User: The target is lincosamide nucleotidyltransferase A/C/D/E from Actinomycetes, or possibly one domain of it, and the binder is a 63-residue minibinder.

Target sequence: MEGSEVARIAAWLAARGVVYQCNGGWAVDALVGRQTRPHGDLDVFLDAAAVADAVAWLEQDGYGVAEDWLPVRVELRAEGRAVDPHPMRLEPNGDGVQALLDGGSIVHPVASRTIGRVAGFPVVVADAARLIALRAGYELRAVDRHDLALLRSLEAAPTTT

Starting binder: MRKLNPAERKEVGEAFIAELVELKKNGEDTQAAAMAQAEEFAEEHGIDLEDVKDWVDEFLRPV

Predicted structure:
């Protein structure tokens, strides 16, 4: 999946004022400010009210629904591109509540949202500390170790701007 | 081994997720245990193991 496709999707969401964040591997590279590895998909967590419109827009652009786990997630795929929308119910304070496959839920705090860059375009992401926390309790794959090393490096470096 | 239509995928996938929920209730929701469950479920239902492995990943890595 190309960074220009991530930027195109982020631009669509931004143009409509959709509250969203990315938490996956593209979010890590967005915080780094460059692509550090190949990414097959974009994990996006967005206002549940906007999911149907986002899915319809992606389908018009040649994506097809590959898996339907709504209200938890839906997987859309096209050749060389994949987007995984995760609905979140927005609370009055701006926090997003995501349903999980185990019947539980997780909160994505508005306070942890920040801006990264993909292909020079601003993308809303969870911050480095949150992305590290979200990976706790998983058995780590090679890509998870790669991403965690980058995130820990970002946390250790003071911001000069 | 047979391919599932979309309605079968949702129904069968929900049945498998219910088995993983039971592993979690017992504190047994490790990658190895979930994969062993996936192998048994795929064999029992005569379905593609790679589809069931995808559901393991979705359950264990929700973010």
């Amino acid at each position: 999946m190309e960074g220009s496709e991530v930027a195109r999707i982020a631009a669509w969401l931004a143009a409509r004022g959709v509250v969203y964040q990315c938490n996956g591997g593209w979010a890590v590279d967005a915080l780094v400010g460059r692509q550090t590895r190949p990414h097959g998909d974009l994990d996006v967590f967005l206002d549940a009210a906007a999911v149907a419109d986002a899915v319809a827009w992606l389908e018009q652009d040649g994506y097809g629904v590959a898996e339907d786990w709504l209200p938890v997630r839906v997987e859309l795929r096209a050749e060389g591109r994949a987007v995984d929308p995760h609905p979140m119910r927005l609370e009055p304070n701006g926090d997003g509540v995501q349903a999980l496959l185990d019947g539980g839920s997780i909160v994505h705090p508005v306070a942890s949202r920040t801006i990264g860059r993909v292909a020079g375009f601003p993308v809303v992401v969870a911050d480095a500390a949150r992305l590290i926390a979200l990976r706790a309790g998983y058995e780590l794959r090679a890509v998870d170790r790669h991403d965690l090393a980058l995130l820990r490096s970002l946390e250790a470096a003071p911001t000069t701007t | 081994m047979r391919k599932l239509n979309p309605a079968e995928r949702k129904e069968v996938g929900e049945a498998f997720i219910a088995e993983l929920v039971e592993l979690k209730k017992n504190g047994e929701d490790t990658q190895a245990a979930a994969m062993a469950q996936a192998e048994e479920f795929a064999e029992e239902h005569g379905i593609d193991l790679e589809d069931v492995k995808d559901w393991v990943d979705e359950f264990l890595r929700p973010v």

What is the site like?

Reply: The target offers acidic residues such as Glu67, Asp102 and Glu139, alongside aromatic and nonpolar ones such as Trp69, Leu100, Ile106 and Tyr138. The binder meets them with three helices and a short tail. All structures here are computed models, and the binding outcomes are predictions drawn from them.

User: In the binder's first helix, Arg9 forms a salt bridge with target Glu67, and Lys24 with target Asp102. Does leucine in place of Arg9, with histidine in place of Lys24, strengthen the hold?

Reply: No, predicted binding gets weaker, and the variant has no reliable placement. Giving up two positive charges beside acidic partners is a plausible cause.

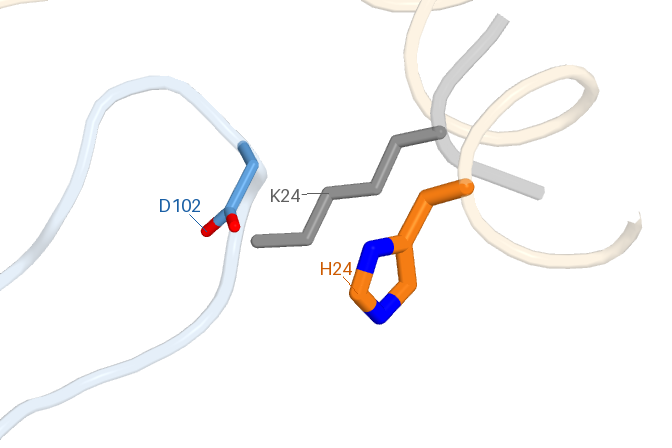
Histidine (orange) in place of Lys24 (gray), overlaid on the earlier pose beside target Asp102 (blue). In every panel, a dashed line is a polar contact in that particular model; a bond that most other predictions lack is treated as absent in the text.

User: Binder Gln31 contacts target Glu139, Ala32 grazes it, and Phe59 rests on target Asp102. With methionine in place of Gln31, valine in place of Ala32 and leucine in place of Phe59, is binding tighter or looser?

Reply: Looser than the starting design, by prediction. The modelled arrangement is uncertain, and no single replacement can be blamed.

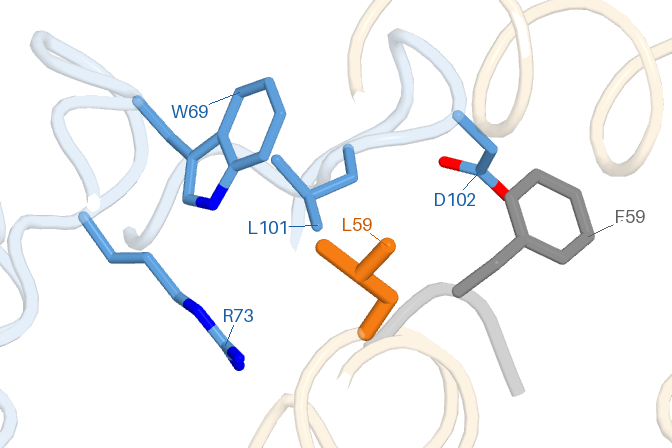
Leucine in place of Phe59, with target Trp69, Arg73, Leu101 and Asp102.

User: Arg61, in the binder's tail, touches the target's Tyr138 and Arg141, hydrogen-bonds to its Glu139 backbone and pairs with its Asp144. Does leucine in place of Arg61 reduce affinity?

Reply: No, predicted affinity seems steady, and the starting design stays. Leucine retains only the Tyr138 contact, which binder Pro62 loses. Relief from repulsion by target Arg141 may offset the missing polar bonds.

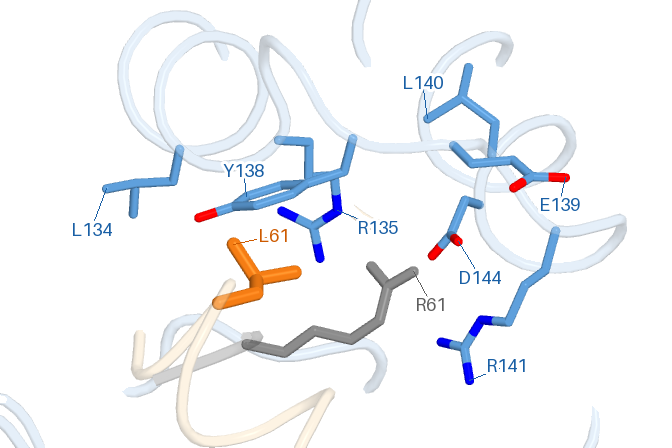
Leucine in place of Arg61, with target Tyr138, Glu139, Arg141 and Asp144.

User: Binder Ile17 lies against target Trp69 and Leu101. Does proline in place of Ile17 strengthen binding, together with leucine in place of Arg9, the partner of target Glu67?

Reply: No, binding is expected to weaken, and no dependable complex emerges. Proline may disrupt the first helix because it lacks a backbone hydrogen-bond donor, though the lost charge could also matter.

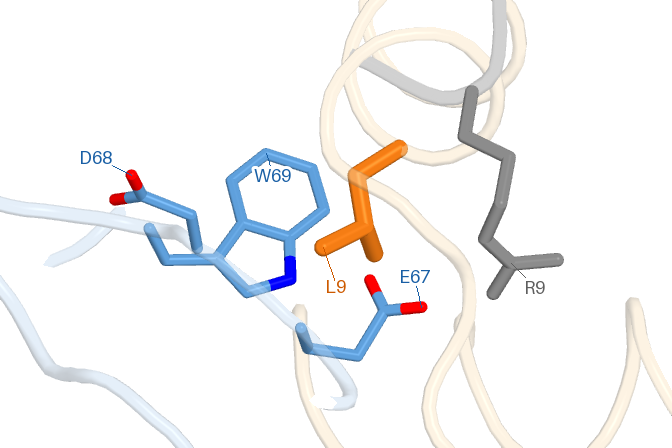
Leucine in place of Arg9, overlaid on the earlier pose near target Glu67, Asp68 and Trp69.

User: Is binding tighter or looser with just arginine in place of Phe59, the third-helix residue against target Asp102?

Reply: Looser in the prediction, with the binder's position unresolved. A nearby acid does not guarantee a salt bridge, and the aromatic ring may supply packing that arginine cannot.

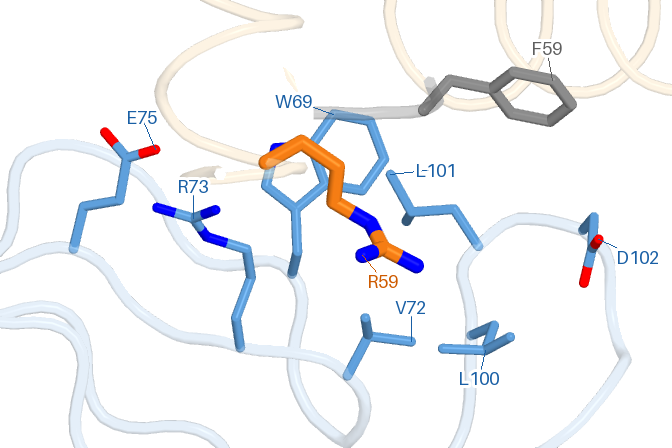
Arginine in place of Phe59, overlaid on the earlier pose near target Trp69, Arg73, Leu101 and Asp102.

User: Binder Val21 touches target Asp102, while the terminal Val63 nestles against target Ile106, His108 and Leu134. Does histidine in place of Val21, with asparagine in place of Val63, reduce affinity?

Reply: Yes, computed affinity seems to decrease. The new contacts cannot be trusted, but polar asparagine probably suits that largely nonpolar patch poorly. The histidine may contribute too.

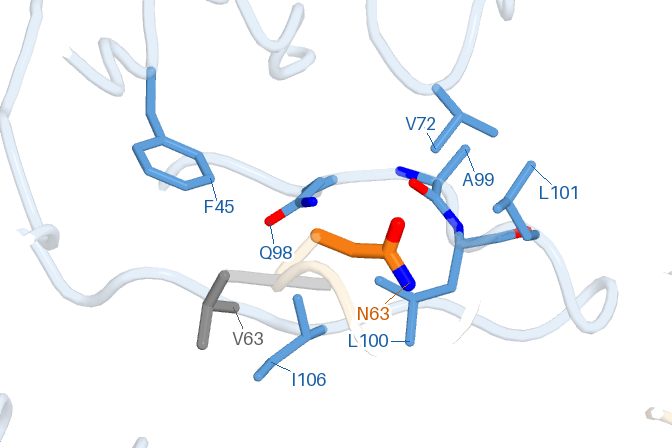
Asparagine in place of Val63, overlaid on the earlier pose near target Phe45, Gln98, Leu100 and Ile106.

User: Binder Val21 and Gln31 meet target Asp102 and Glu139 respectively, and Leu60 brushes target Tyr138. Do isoleucine in place of Val21, tyrosine in place of Gln31 and arginine in place of Leu60 strengthen the hold?

Reply: No, predicted binding stays roughly where it was, so none is kept. Ile21 and Tyr31 keep the same partners, and Arg60 pairs with target Glu139. That gain may be balanced by the backbone hydrogen bond lost at position 31.

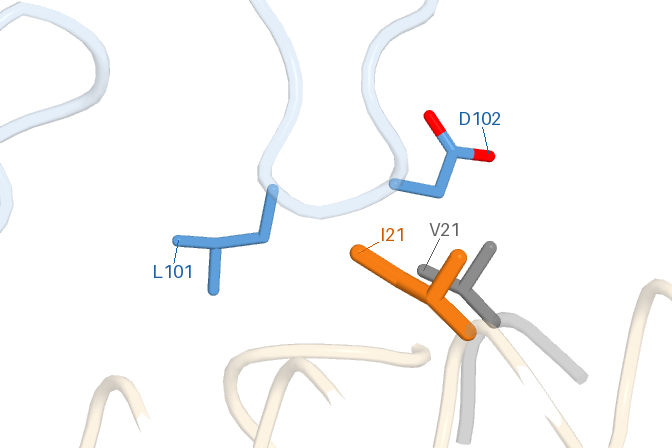
Isoleucine in place of Val21, with target Leu101 and Asp102.

User: What about glutamine in place of Arg9, which pairs with target Glu67, plus arginine in place of Gln31, which meets target Glu139: tighter or looser?

Reply: Neither; it is predicted to bind about as well, and is set aside. Gln9 touches the target's Glu67 and Trp69 and bonds to its Asp68 backbone, while Arg31 pairs with Glu139. The tail loses hydrogen bonds, perhaps cancelling the gains.

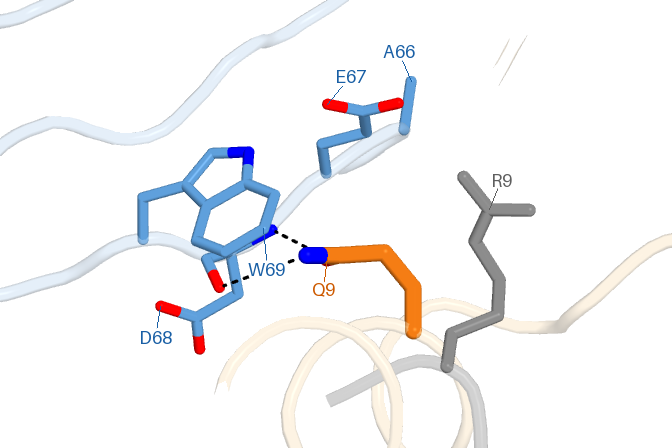
Glutamine in place of Arg9, with target Ala66, Glu67, Asp68 and Trp69.

User: Binder Pro62 sits against target Leu100 and Tyr138, and its backbone hydrogen-bonds to target Gln98. Does phenylalanine in place of Pro62 reduce affinity?

Reply: Yes, modelled affinity seems to fall, with no clear binding geometry. The large ring may not fit, or the tail may need proline's rigidity.

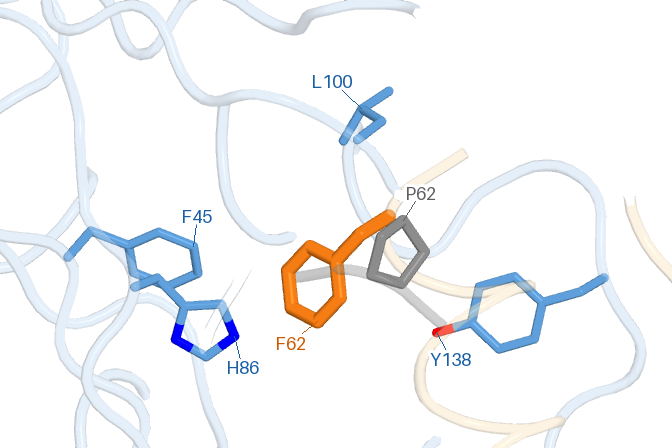
Phenylalanine in place of Pro62, with target Phe45, His86, Leu100 and Tyr138.

User: Binder Gly13 and Leu60 only skim target Trp69 and Tyr138 respectively, while Lys24 pairs with target Asp102. Do alanine in place of Gly13, arginine in place of Lys24 and methionine in place of Leu60 strengthen binding?

Reply: No, predicted binding is about level, and the starting design remains the best so far. Ala13 rests on Trp69, Arg24 preserves the salt bridge, and Met60 hardly reaches Tyr138. These conservative changes seem to leave the chemistry much the same.

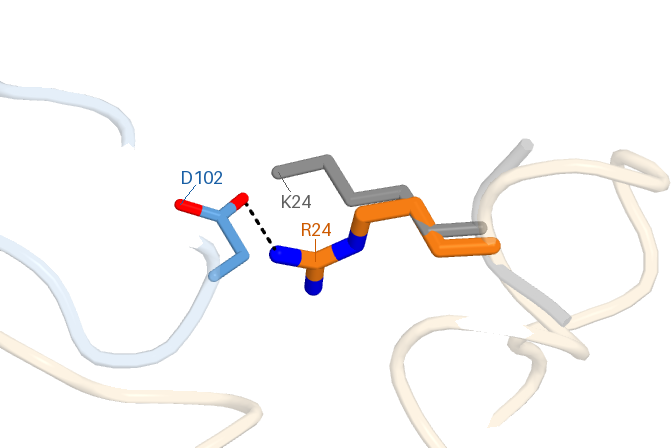
Arginine in place of Lys24, with target Asp102.

User: Does glycine in place of Pro62, beside target Gln98, Leu100 and Tyr138, make binding tighter or looser?

Reply: Looser, as computed, and the placement is doubtful. Since both a larger and a smaller residue fare worse, proline's particular shape and constrained backbone probably matter.

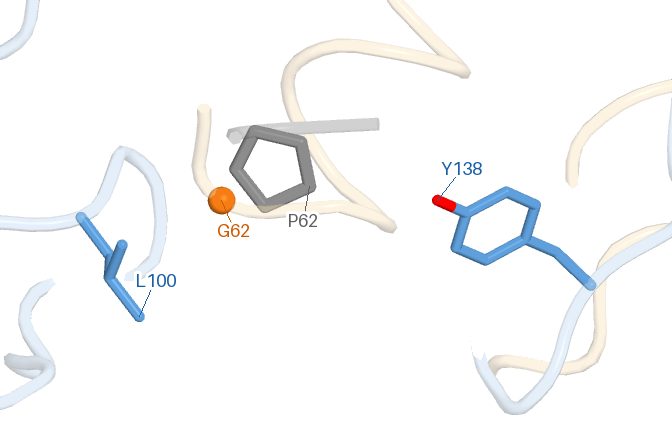
Glycine in place of Pro62, with target Leu100 and Tyr138.

User: Binder Leu60 grazes target Tyr138, while Arg61 reaches target Tyr138, Glu139, Arg141 and Asp144. Does tyrosine in place of Leu60, with valine in place of Arg61, reduce affinity?

Reply: Yes, predicted affinity seems lower, without a credible complex to inspect. Leucine is tolerated at 61, so lost charge alone is an unlikely explanation. Valine's branching or tyrosine's bulk might disturb the tail.

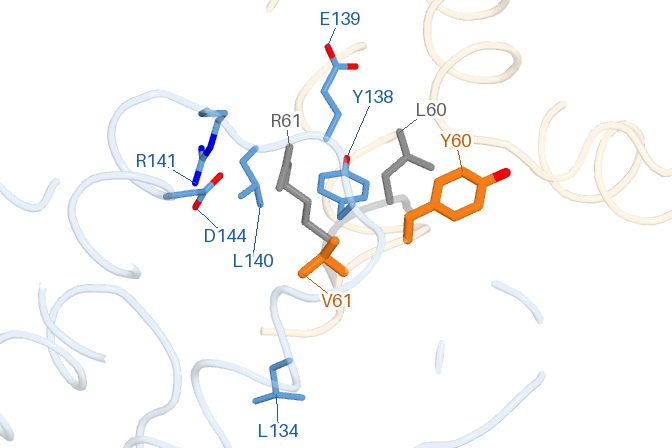
Valine in place of Arg61 and tyrosine in place of Leu60, with target Tyr138, Glu139, Arg141 and Asp144.

User: Binder Pro6 has no lasting target contact, and Arg9 pairs with target Glu67. Does valine in place of Pro6, with lysine in place of Arg9, strengthen the hold?

Reply: Yes, it strengthens predicted binding, making this the best design so far. Val6 lies along target Val65, Ala66, Glu67 and Asp68, while Lys9 touches Glu67 and hydrogen-bonds to the Ala66 backbone. Together they probably seat the first helix better against this strand, although binder Asp51 and Asp54 now sit near target acids.

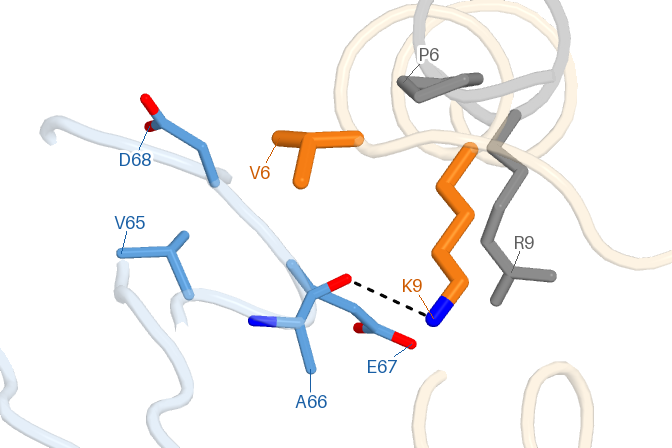
Lysine in place of Arg9 and valine in place of Pro6, with target Val65, Ala66, Glu67 and Asp68.

User: In that design's second helix, Gln31 touches target Glu139 and bonds to it through its own backbone. Is binding tighter or looser with aspartate in place of Gln31?

Reply: Tighter, by prediction, so the aspartate is carried forward. Asp31 keeps both contacts, and the backbone of binder Val63 gains a hydrogen bond to target Tyr138. Yet Asp31 puts negative charge beside Glu139, so the contacts do not readily explain the gain.

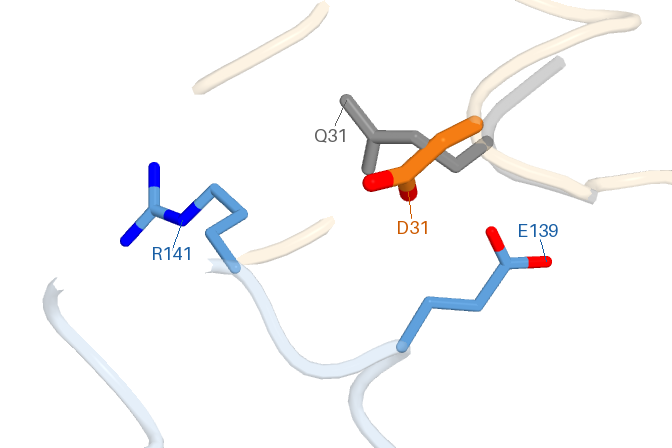
Aspartate in place of Gln31, with target Glu139 and Arg141.

User: Binder Lys24 still pairs with target Asp102. Binder Asp54 pairs with target Arg77 but lies near target Glu67 and Glu75, and binder Glu58 bonds to the target's Arg73 and His86 and touches its Leu101. Do arginine in place of Lys24, histidine in place of Asp54 and leucine in place of Glu58 reduce affinity?

Reply: No, predicted affinity seems to increase greatly, and all three join the best design so far. Arg24 keeps its salt bridge, His54 hydrogen-bonds to Glu75, and Leu58 packs against target Trp69 and Arg73. Binder Lys9 and Asp57 gain salt bridges to target Glu67 and Arg141 respectively.

Less repulsion and more nonpolar packing along the third helix probably outweigh the lost bonds, though no replacement's share is isolated.

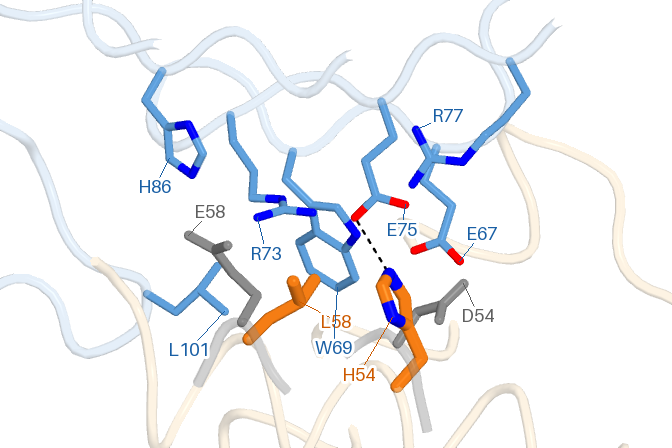
Leucine in place of Glu58 and histidine in place of Asp54, with target Glu67, Trp69, Arg73 and Glu75.

User: Binder Gly13 skims target Trp69, Asp31 touches target Glu139, and Val63 meets target Ile106, His108 and Leu134. Do arginine in place of Gly13, glutamine in place of Asp31 and isoleucine in place of Val63 strengthen binding?

Reply: No, modelled binding gets far weaker. Arg13 reaches the target's Trp69 and Asp68 backbone, Gln31 scarcely meets Glu139, and Ile63 trades target His108 for Phe45. Binder Val6, Lys10 and Ile17 lose contacts, suggesting that bulky arginine displaces the first helix. Undoing the favorable aspartate may add to the cost.

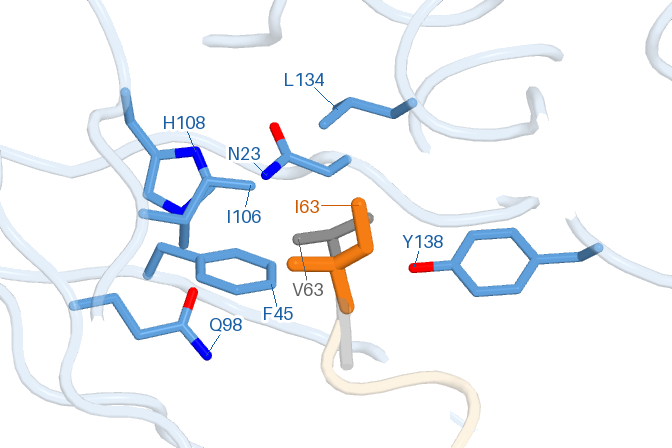
Isoleucine in place of Val63, with target Phe45, Ile106, His108 and Leu134.

User: Binder Gly13 and Val63 have those same partners, and Ile17 rests on target Trp69 and Leu101. With proline in place of Gly13, leucine in place of Ile17 and threonine in place of Val63, is binding tighter or looser?

Reply: Far looser than the best design so far, in a prediction that yields no settled arrangement. Proline may kink the helix, leucine may fit differently, and threonine brings a hydroxyl to a nonpolar patch; their effects cannot be separated.

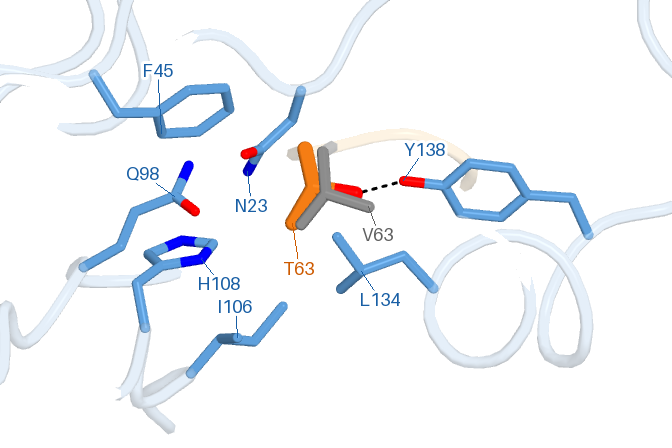
Threonine in place of Val63, with target Phe45, Ile106, His108 and Leu134.

User: Binder Lys10 hydrogen-bonds to the backbone of target Leu70. Does alanine in place of Lys10 reduce affinity?

Reply: Yes, predicted affinity seems to drop sharply, and the binder cannot be placed reliably. Alanine's side chain cannot make that bond, which suggests that lysine helps anchor the first helix.

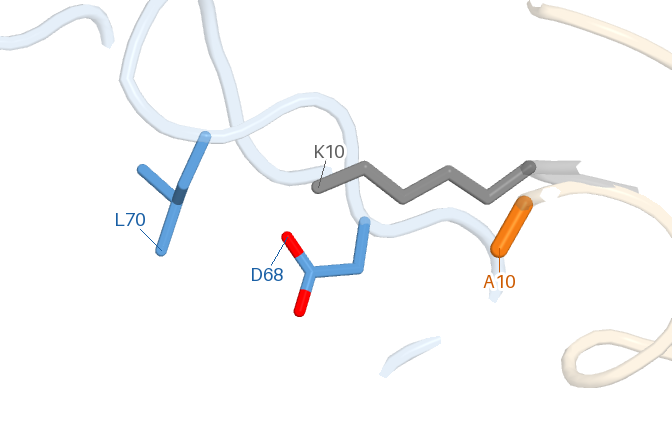
Alanine in place of Lys10, overlaid on the earlier pose near target Asp68 and Leu70.

User: Which design is best overall?

Reply: The one carrying Val6, Lys9, Arg24, Asp31, His54 and Leu58. It is predicted to bind far better than the start, with a confidently modelled interface.

Final binder: MRKLNVAEKKEVGEAFIAELVELRKNGEDTDAAAMAQAEEFAEEHGIDLEDVKHWVDLFLRPV

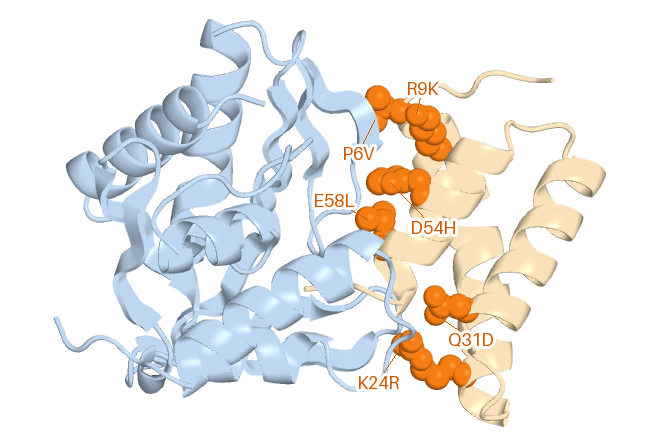
The final complex, with the target pale blue, the binder pale orange and the changed side chains as orange spheres.

User: What does this target want from a binder?

Reply: On the first helix, the predictions favor Val6 and Lys9 together against the target strand from Val65 to Glu67, and Lys10 reaching the target's Leu70 backbone. They also support keeping nonpolar Ile17 on target Trp69 and Leu101, and a positive residue at 24 beside target Asp102.

In the second helix they prefer aspartate to glutamine at 31, for unclear reasons. In the third, they favor a design with hydrogen-bonding His54 and nonpolar Leu58 where two acids stood, with aromatic Phe59 retained. Binder Trp55 contacts target Glu67 and Trp69, though no variant tests it. In the tail, they favor rigid Pro62 by target Gln98 and Leu100, and small, nonpolar Val63 by target Ile106, His108 and Leu134.

They most directly disfavor alanine at 10, arginine at 59, and glycine or phenylalanine at 62. Combined replacements also caution against leucine at 9, proline at 13 or 17, bulk at 13 and polar residues at 63. An added salt bridge to target Glu139 is no assurance of stronger predicted binding.